# Fitting an antibody to the maltose EIIB domain

The surface covered by this antibody was largely helical, with nonpolar leucine, valine and alanine side chains bordered by acidic residues. It belonged to the EIIB type-1 domain of the PTS system maltose-specific EIICB component from *Bacillus subtilis*.

Target sequence: DDTAFLYIEALGGKDNITEVTNCATRLRVSVKDETKVEPDSVFRALGAHGVVRNGKAFQVIIGLSVPQMRERVEKILNQ

Starting antibody Fv: VH: EVTLKESGPALVKPTQTLTLTCTFSGFSLDFDGESIGWIRQPPGKALEWLANIFSNDGKSYNPSLKNRLTISKDTSKNQVVLTMTNMDPVDTATYYCARSLGLLFFVWGQGTMVTVSS VL: DIQMTQSPSSLSASVGDRVTITCLASEDIDYVLAWYQQKPGKAPKLLIYAARRLRSGVPSRFSGSGSGTDYTLTISSLQPEDFATYYCQQAYKTPTTFGGGTKVEIK

Folding the sequences together gives this model.
Amino acid sequence: DDTAFLYIEALGGKDNITEVTNCATRLRVSVKDETKVEPDSVFRALGAHGVVRNGKAFQVIIGLSVPQMRERVEKILNQ
Amino acid sequence: EVTLKESGPALVKPTQTLTLTCTFSGFSLDFDGESIGWIRQPPGKALEWLANIFSNDGKSYNPSLKNRLTISKDTSKNQVVLTMTNMDPVDTATYYCARSLGLLFFVWGQGTMVTVSS
Amino acid sequence: DIQMTQSPSSLSASVGDRVTITCLASEDIDYVLAWYQQKPGKAPKLLIYAARRLRSGVPSRFSGSGSGTDYTLTISSLQPEDFATYYCQQAYKTPTTFGGGTKVEIK
Repeated sequence: DDTAFLYIEALGGKDNITEVTNCATRLRVSVKDETKVEPDSVFRALGAHGVVRNGKAFQVIIGLSVPQMRERVEKILNQ
Repeated sequence: EVTLKESGPALVKPTQTLTLTCTFSGFSLDFDGESIGWIRQPPGKALEWLANIFSNDGKSYNPSLKNRLTISKDTSKNQVVLTMTNMDPVDTATYYCARSLGLLFFVWGQGTMVTVSS
Repeated sequence: DIQMTQSPSSLSASVGDRVTITCLASEDIDYVLAWYQQKPGKAPKLLIYAARRLRSGVPSRFSGSGSGTDYTLTISSLQPEDFATYYCQQAYKTPTTFGGGTKVEIK
């Protein structure tokens, strides 16, 4: 499986994601239904450093590769 | 197609150092959290995790074996190398390398059987 | 270290049976559990990660459930190709650890 795809699934799947952007090390994601997003420990098991949650807004702390990860995520979402 | 293949000796003598190479293709370690891990399985027994090496060259070792293991990678060759010192007959096992994200193993090599005996 | 206790260690079943395999963790692993299938002489194959998420290409007759310390793999209608040994794995804490396996045999 594609690494970006696995993060998308942990965020509740393609249909749950409404917006994706990033900062220096974090993937910033808005979702429709926050109850479909996996626990923080699942994201850490997938290699993330952590997740910050605020309602329907999520920040997955990935690291310096996050701009490339965002591009890959956007490619999958637009398929 | 994502593939991994383990290579190394089929037979080592007790006290010798085992060197195993994992050669992989169809993917690169591009993103944070991507890694290659090593897992072994003695005949008829359960799987035991050995070590992971991550895209950023971070390393994680099973603490019970930490003093005997060294993991390294050469990304230009798509290879990961595991060394395990002071081999003993109880280390007889099939050794697998696997593509992982974090410590979850998504694609496994076919495995290589290593027998440790005099 | 987190110990993973799998039960049963073996079972016999017929094609079409519903099969359940359980995995008990010695402490809460917060859904960070994977299930693997292994056939004799072959490498394990990942079926389910994050307790309940099917890996791409895995038949929908496989499902995972559970929370906390108790997790279950279910095969809703056993097929001939499903006779194998199944392993759970926690990846919540280092060292990641595997269950002892459940061998599913033809009756």

All structures and binding outcomes here were predicted by computer, and none was measured. The prefixes H: and L: mark the antibody's heavy and light chains, and residues without a prefix belong to the target. Numbering runs sequentially along each chain. Every variant was built on, and compared with, the best design so far.

## The heavy-chain loop over Leu6

The edit H:F106D put an aspartate into CDR-H3, replacing a ring that rested against target Leu6. The variant was expected to be a much weaker binder. H:Asp106 only grazed Asp2, Thr3 and Leu6. In this setting, the likely cost was a negative charge brought near Asp2 with little packing to compensate.

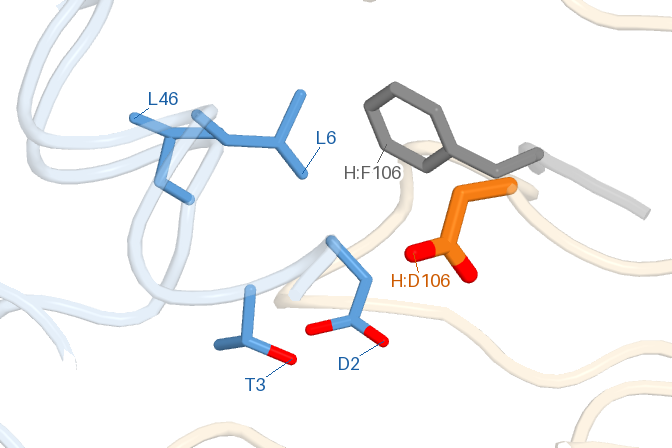
H:F106D, with the old side chain in gray, the new one in orange, and target Asp2, Thr3, Leu6 and Leu46 in blue. Dashes in these pictures mark polar contacts in a single prediction; the description keeps to bonds found in a majority of the models.

In the same loop, H:L101W enlarged a leucine that lay against Thr3, Leu6 and Leu46. This edit was predicted to be harmful. Tryptophan kept those partners and hydrogen-bonded to the Asp1 backbone, but H:Glu34 lost its bond to Thr3. The bulky ring may have disturbed its neighbors.

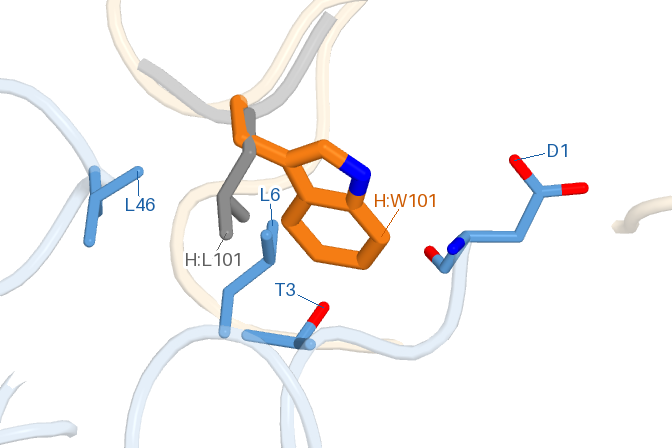
H:L101W beside target Asp1, Thr3, Leu6 and Leu46.

## CDR-H1 and the surrounding contacts

One variant combined H:D32S, H:E34S, H:F106D and L:A91D. H:Asp32 had packed against Ile62 and Gly63 and hydrogen-bonded to Leu64 and Ser65, while H:Glu34 bonded to Thr3, H:Phe106 covered Leu6 and L:Ala91 brushed Ala45. Together the edits were predicted to be very harmful. No reliable binding pose emerged, so the cause could not be traced.

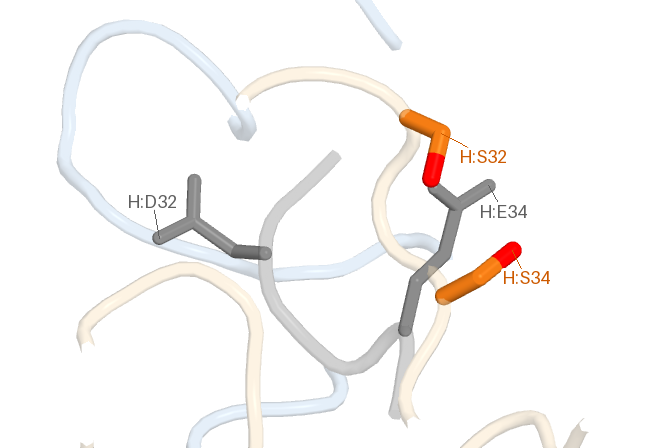
H:D32S and H:E34S, with the old binder overlaid on the new pose and no target residue near enough to draw.

The edits H:D32L, H:G102L, L:D30Y and L:R52K altered H:Asp32 along with a glycine skimming Ala45 to Gly47, an aspartate bonded to Ser41, and an arginine paired with Glu38. A far weaker binder was expected. Its placement was also uncertain, although removing hydrogen-bonding groups from separate parts of the interface was a plausible cause.

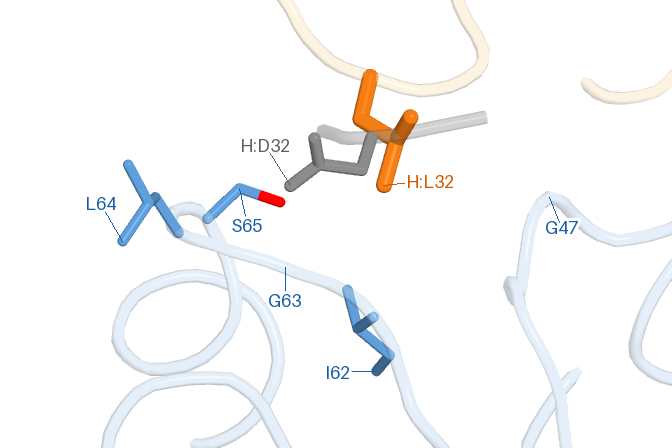
H:D32L near target Gly47 and the stretch from Ile62 to Ser65.

With H:G33L and H:G102R, side chains were added to two glycines that had only lightly touched the region around Gly47. The pair was predicted to be harmful. H:Leu33 reached Tyr7, Gly47 and Ile62, and H:Arg102 met Ala45, while H:Asp32 lost its contacts from Ile62 to Leu64. The added bulk may have strained the loops, but neither edit could be blamed alone.

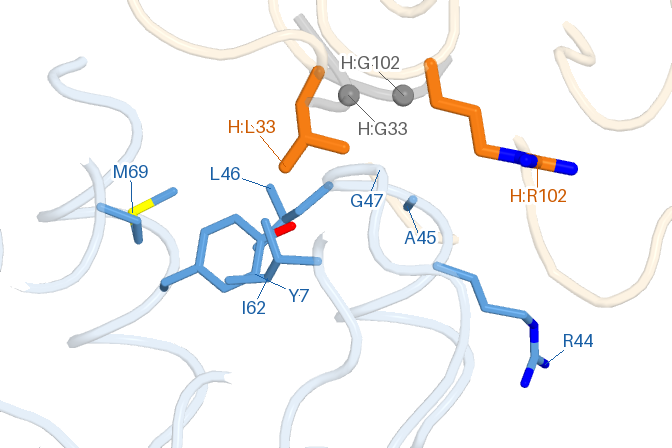
H:G33L and H:G102R with target Tyr7, Ala45, Gly47 and Ile62.

H:G33L was next joined by H:S60A, L:L54R and L:Y92L. H:Ser60 and L:Leu54 had no steady target contact, whereas L:Tyr92 leaned on Ser41. This combination was predicted to be harmless but no improvement, and it was not kept. H:Leu33 packed as before, and L:Leu92 scarcely reached Ser41, so gains and losses may have canceled.

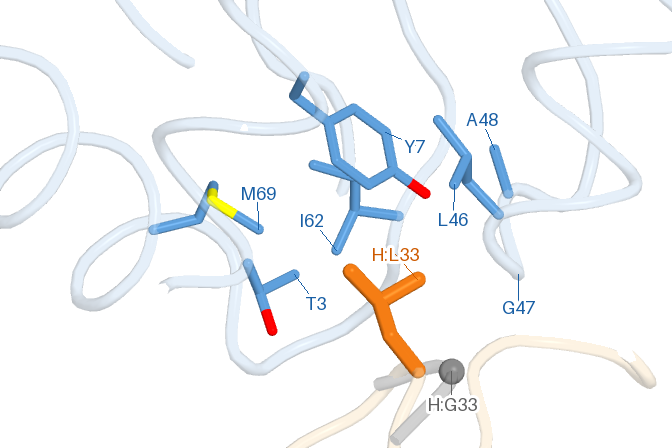
H:G33L among target Tyr7, Gly47, Ala48 and Ile62.

Back in CDR-H3, H:F106N exchanged the ring on Leu6 for a neutral amide. Predicted binding was essentially unchanged. H:Asn106 hydrogen-bonded to Asp2, and the CDR-H1 contacts rearranged. Asparagine is about the size of aspartate, so the earlier penalty for H:F106D probably owed more to charge than to the missing ring.

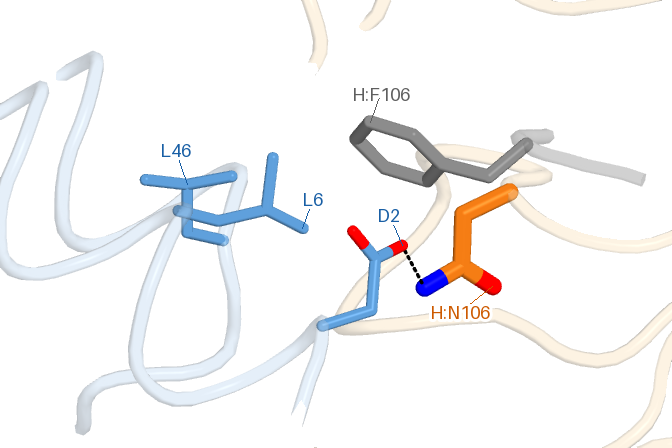
H:F106N beside target Asp2, Leu6 and Leu46.

H:F31M and L:Y31I replaced two aromatic residues, the first lying on Gln68 and Met69 and the second on Pro39. The variant was expected to be neither a stronger nor a weaker binder. Methionine extended its reach to Ser65 and Arg72, and isoleucine to Val42. Losses elsewhere, including the bond from H:Glu34 to Thr3, may have offset this packing.

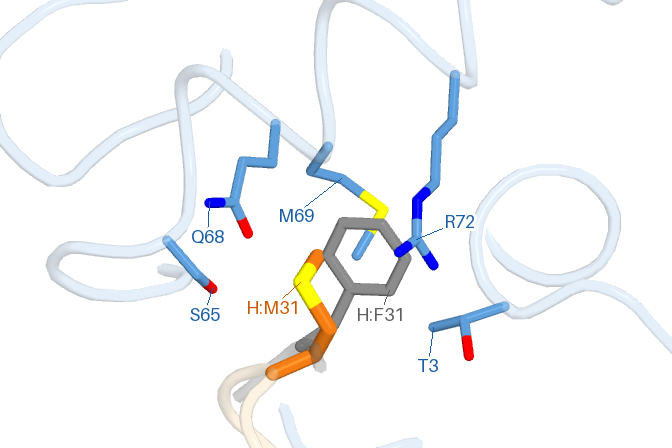
H:F31M with target Ser65, Gln68, Met69 and Arg72.

Another variant carried H:D32S, H:G33L, H:S60A and L:Y92F. These changed the aspartate spanning Ile62 to Ser65, the glycine near Gly47, a serine without steady contacts and the tyrosine on Ser41. The set was predicted to be harmful. H:Ser32 held only Ser65, while H:Leu33 again reached Tyr7, Gly47 and Ile62, and L:Phe92 stayed on Ser41. Since H:G33L and H:S60A had been tolerated together, suspicion fell on the other two edits.

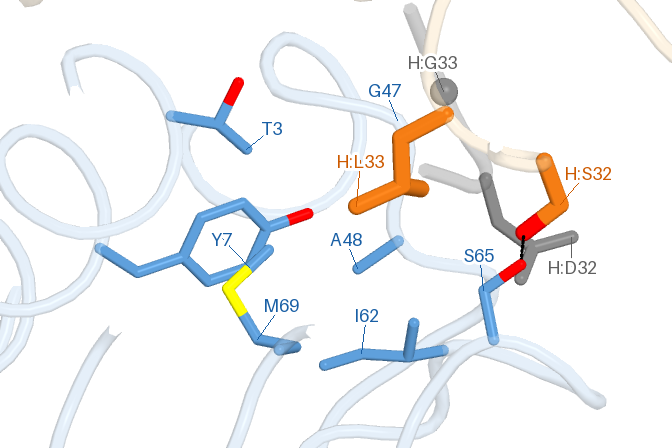
H:D32S and H:G33L with target Tyr7, Gly47, Ile62 and Ser65.

H:G33L and L:Y92F, at the positions facing Gly47 and Ser41, were also combined with H:I36F and H:L103Y. H:Ile36 had no steady target partner, and H:Leu103 just reached Ala45. The result was expected to be a weaker binder. H:Tyr103 added no packing, H:Leu33 moved to Thr3 and Ser65, and H:Phe31 left Gln68 and Met69. The larger residue at H:36 may have reshaped CDR-H1, though it was never tried alone.

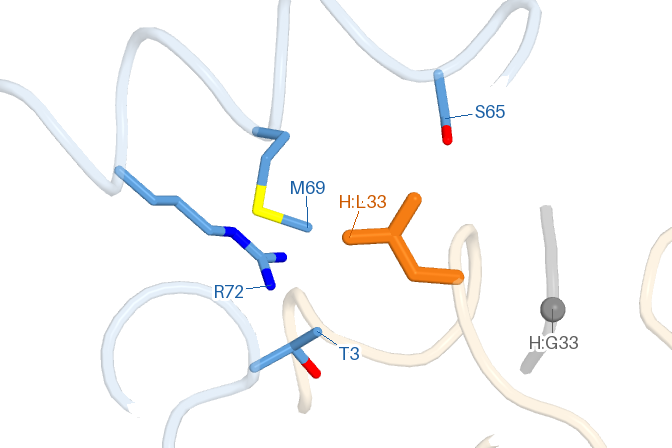
H:G33L near target Thr3, Ser65, Met69 and Arg72, with the old binder overlaid on the new pose.

## The surface around Ala45

The starting antibody, still the best design so far, then received H:G33A, H:S55A, H:L103R and L:R55M. H:Gly33 and H:Leu103 had grazed Gly47 and Ala45, respectively, H:Ser55 had no steady contact, and L:Arg55 formed a salt bridge with Asp1. The edits were predicted to be helpful, and all four were carried forward.

H:Ala33 settled against Gly47, the backbone of H:Arg103 hydrogen-bonded to that of Ala45, and L:Met55 packed against Leu6. H:Glu34 also gained a salt bridge to Arg72, although H:Asp32 released Ile62 to Leu64. Closer nonpolar packing and the new polar pairings probably outweighed the losses, but no single edit could take the credit.

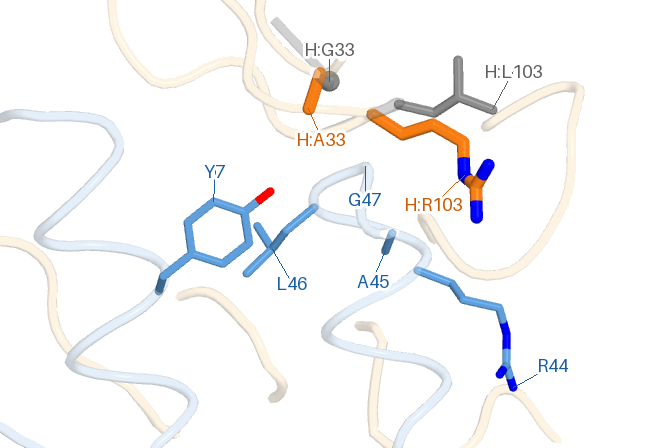
H:G33A and H:L103R with target Tyr7 and the stretch from Arg44 to Gly47.

On this new background, L:Y31K and L:A91F changed the tyrosine on Pro39 and an alanine that hardly reached Ala45. A slightly stronger binder was expected, and it became the best design so far. Lysine maintained the Pro39 contact, while phenylalanine packed against Ala45. Filling that gap may have helped, as may the positive charge near Glu38.

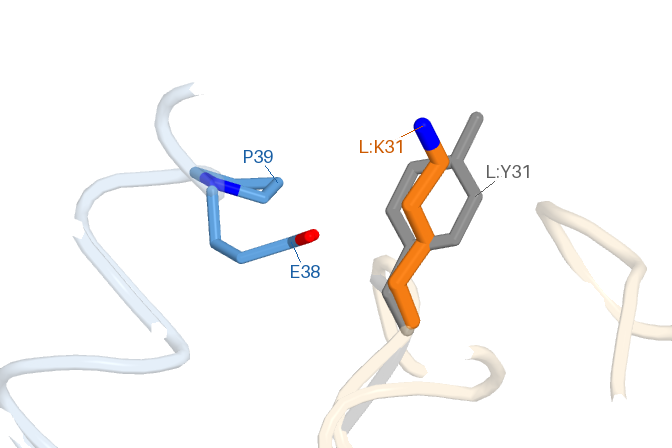
L:Y31K beside target Glu38 and Pro39.

## The acidic rim and the Leu6 patch

The edits H:L104W, L:D30Y, L:R53S and L:S56I came together. At this stage H:Leu104 lay on Leu6 and Leu46, L:Asp30 on Pro39 and Ser41, and L:Ser56 on Phe5. L:Arg53 formed a salt bridge with Glu38 and bonded to the backbones of Glu9 and Lys36. The combination was predicted to be severely harmful. No dependable pose was found, so crowding by tryptophan and loss of the arginine's network remained only possible explanations.

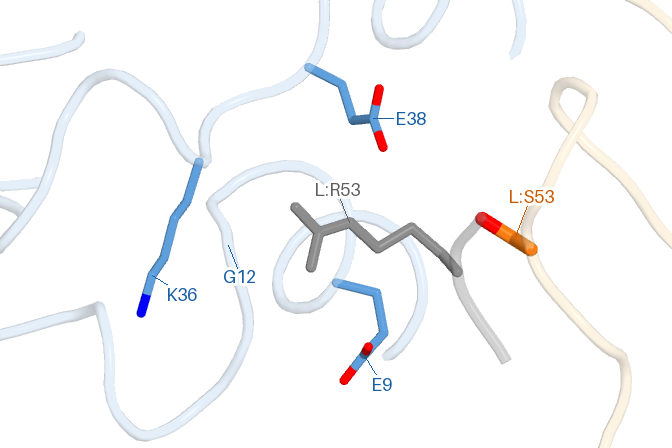
L:R53S with target Glu9, Gly12, Lys36 and Glu38.

H:F31H and H:F106I replaced two phenylalanines. The first had covered Ser65, Gln68, Met69 and Arg72, and the second Asp1, Thr3 and Leu6. This variant was expected to be a weaker binder. H:Ile106 touched Asp2 and Leu6, but H:His31 made only glancing contacts, and H:Arg103 lost its bond to Ala45. The smaller, more polar histidine may have covered its patch poorly.

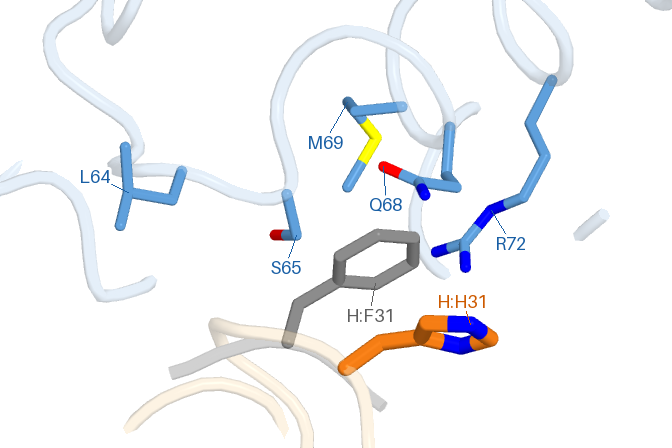
H:F31H near target Ser65, Gln68, Met69 and Arg72.

H:L104F, L:D30T, L:Y49N and L:R53Y revisited the leucine on Leu6 and Leu46, the aspartate on Ser41 and the arginine on Glu38. They also removed framework L:Tyr49, which packed against Leu6 and Glu9 and bonded to the Leu6 and Ala10 backbones. The prediction was for a much weaker binder. The pose shifted, leaving H:Phe104 and L:Asn49 with only faint contacts, although L:Thr30 still bonded to Ser41. L:Tyr53 offered Glu38 a hydrogen bond in place of a salt bridge. Poorer packing and weaker polar anchoring probably both contributed.

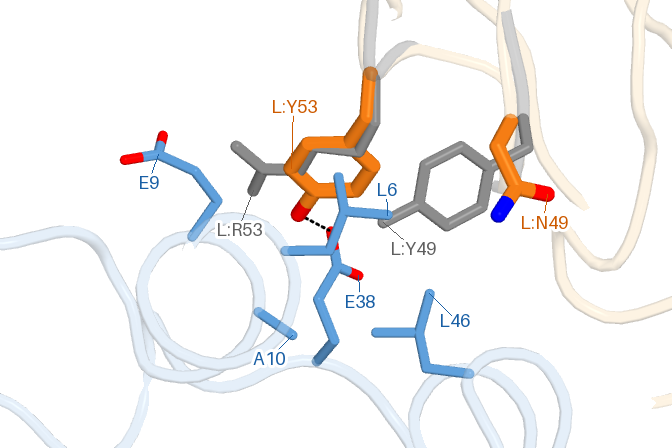
L:R53Y and L:Y49N near target Leu6, Glu9, Ala10 and Glu38, with the old binder overlaid on the new pose.

H:F106W and L:R53W substituted tryptophan for the phenylalanine over Asp1, Thr3 and Leu6 and for the arginine at Glu38. They were predicted to be harmful. Both rings packed broadly, and L:Trp53 hydrogen-bonded to Glu38, but the arginine's salt bridge and backbone bonds disappeared, and H:Leu104 came off Leu6. Extra surface apparently could not replace those specific interactions.

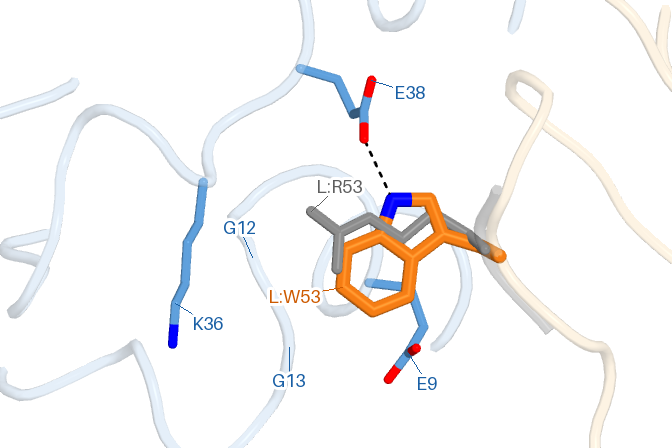
L:R53W with target Glu9, Gly12, Gly13, Lys36 and Glu38.

H:F106D was then applied to the best design so far, in which the ring touched Asp1, Thr3 and Leu6. The variant was expected to be a stronger binder, and the edit was kept. H:Asp106 packed against Leu6, H:Val2 met Asp1, H:Phe31 reached Ile62, and the H:Asp32 backbone bonded to Ser65. H:Arg99 also no longer sat close to Arg72.

Relief of that repulsion, which the starting design lacked, might explain why the same edit had earlier been predicted to be so harmful. The aspartate's own contacts did not account for the reversal.

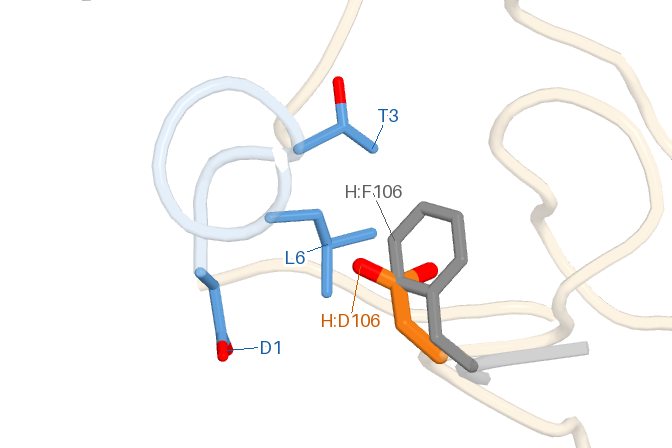
H:F106D beside target Asp1, Thr3 and Leu6.

## The interface as a whole

That variant was the best overall and was expected to be a far stronger binder than the starting antibody. It carried H:G33A, H:S55A, H:L103R, H:F106D, L:Y31K, L:R55M and L:A91F.

Final design: VH: EVTLKESGPALVKPTQTLTLTCTFSGFSLDFDAESIGWIRQPPGKALEWLANIFANDGKSYNPSLKNRLTISKDTSKNQVVLTMTNMDPVDTATYYCARSLGRLFDVWGQGTMVTVSS VL: DIQMTQSPSSLSASVGDRVTITCLASEDIDKVLAWYQQKPGKAPKLLIYAARRLMSGVPSRFSGSGSGTDYTLTISSLQPEDFATYYCQQFYKTPTTFGGGTKVEIK

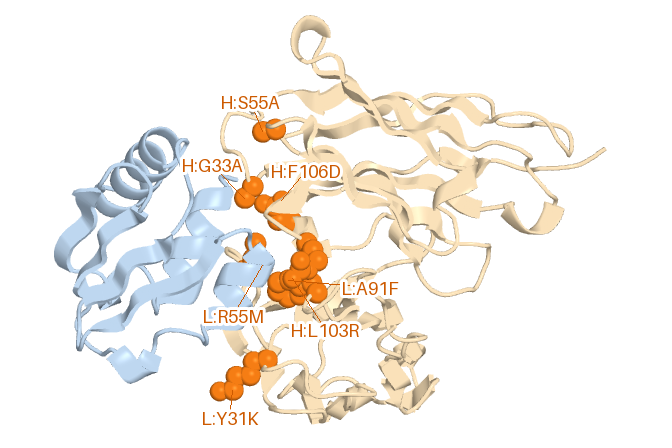
The final complex, with the target in pale blue, the binder in pale orange and side chains that differ from the start as orange spheres.

The predictions favored nonpolar cover for Leu6, Ala45 and Leu46, supplied by H:Leu101, H:Leu104, L:Tyr49, L:Met55 and L:Phe91. They also favored a small side chain at H:33 against Gly47 and a sizable nonpolar one at H:31 against Met69.

Around this packing, the preferred design matched the target's polar groups. L:Arg52 and L:Arg53 paired with Glu38, and H:Asp30 and H:Glu34 with Arg72. L:Asp30 bonded to Ser41, while the backbones of H:Asp32 and H:Arg103 held Ser65 and Ala45.

The predictions disfavored large aromatic residues at H:101 and H:104, bulk at H:102, and replacement of H:Asp32, L:Asp30 or L:Arg53, although only the H:101 case rested on an isolated edit. At H:106 they favored aspartate only after other positions had changed, so a charge beside the target's acidic N-terminus had to be judged in the design that would carry it.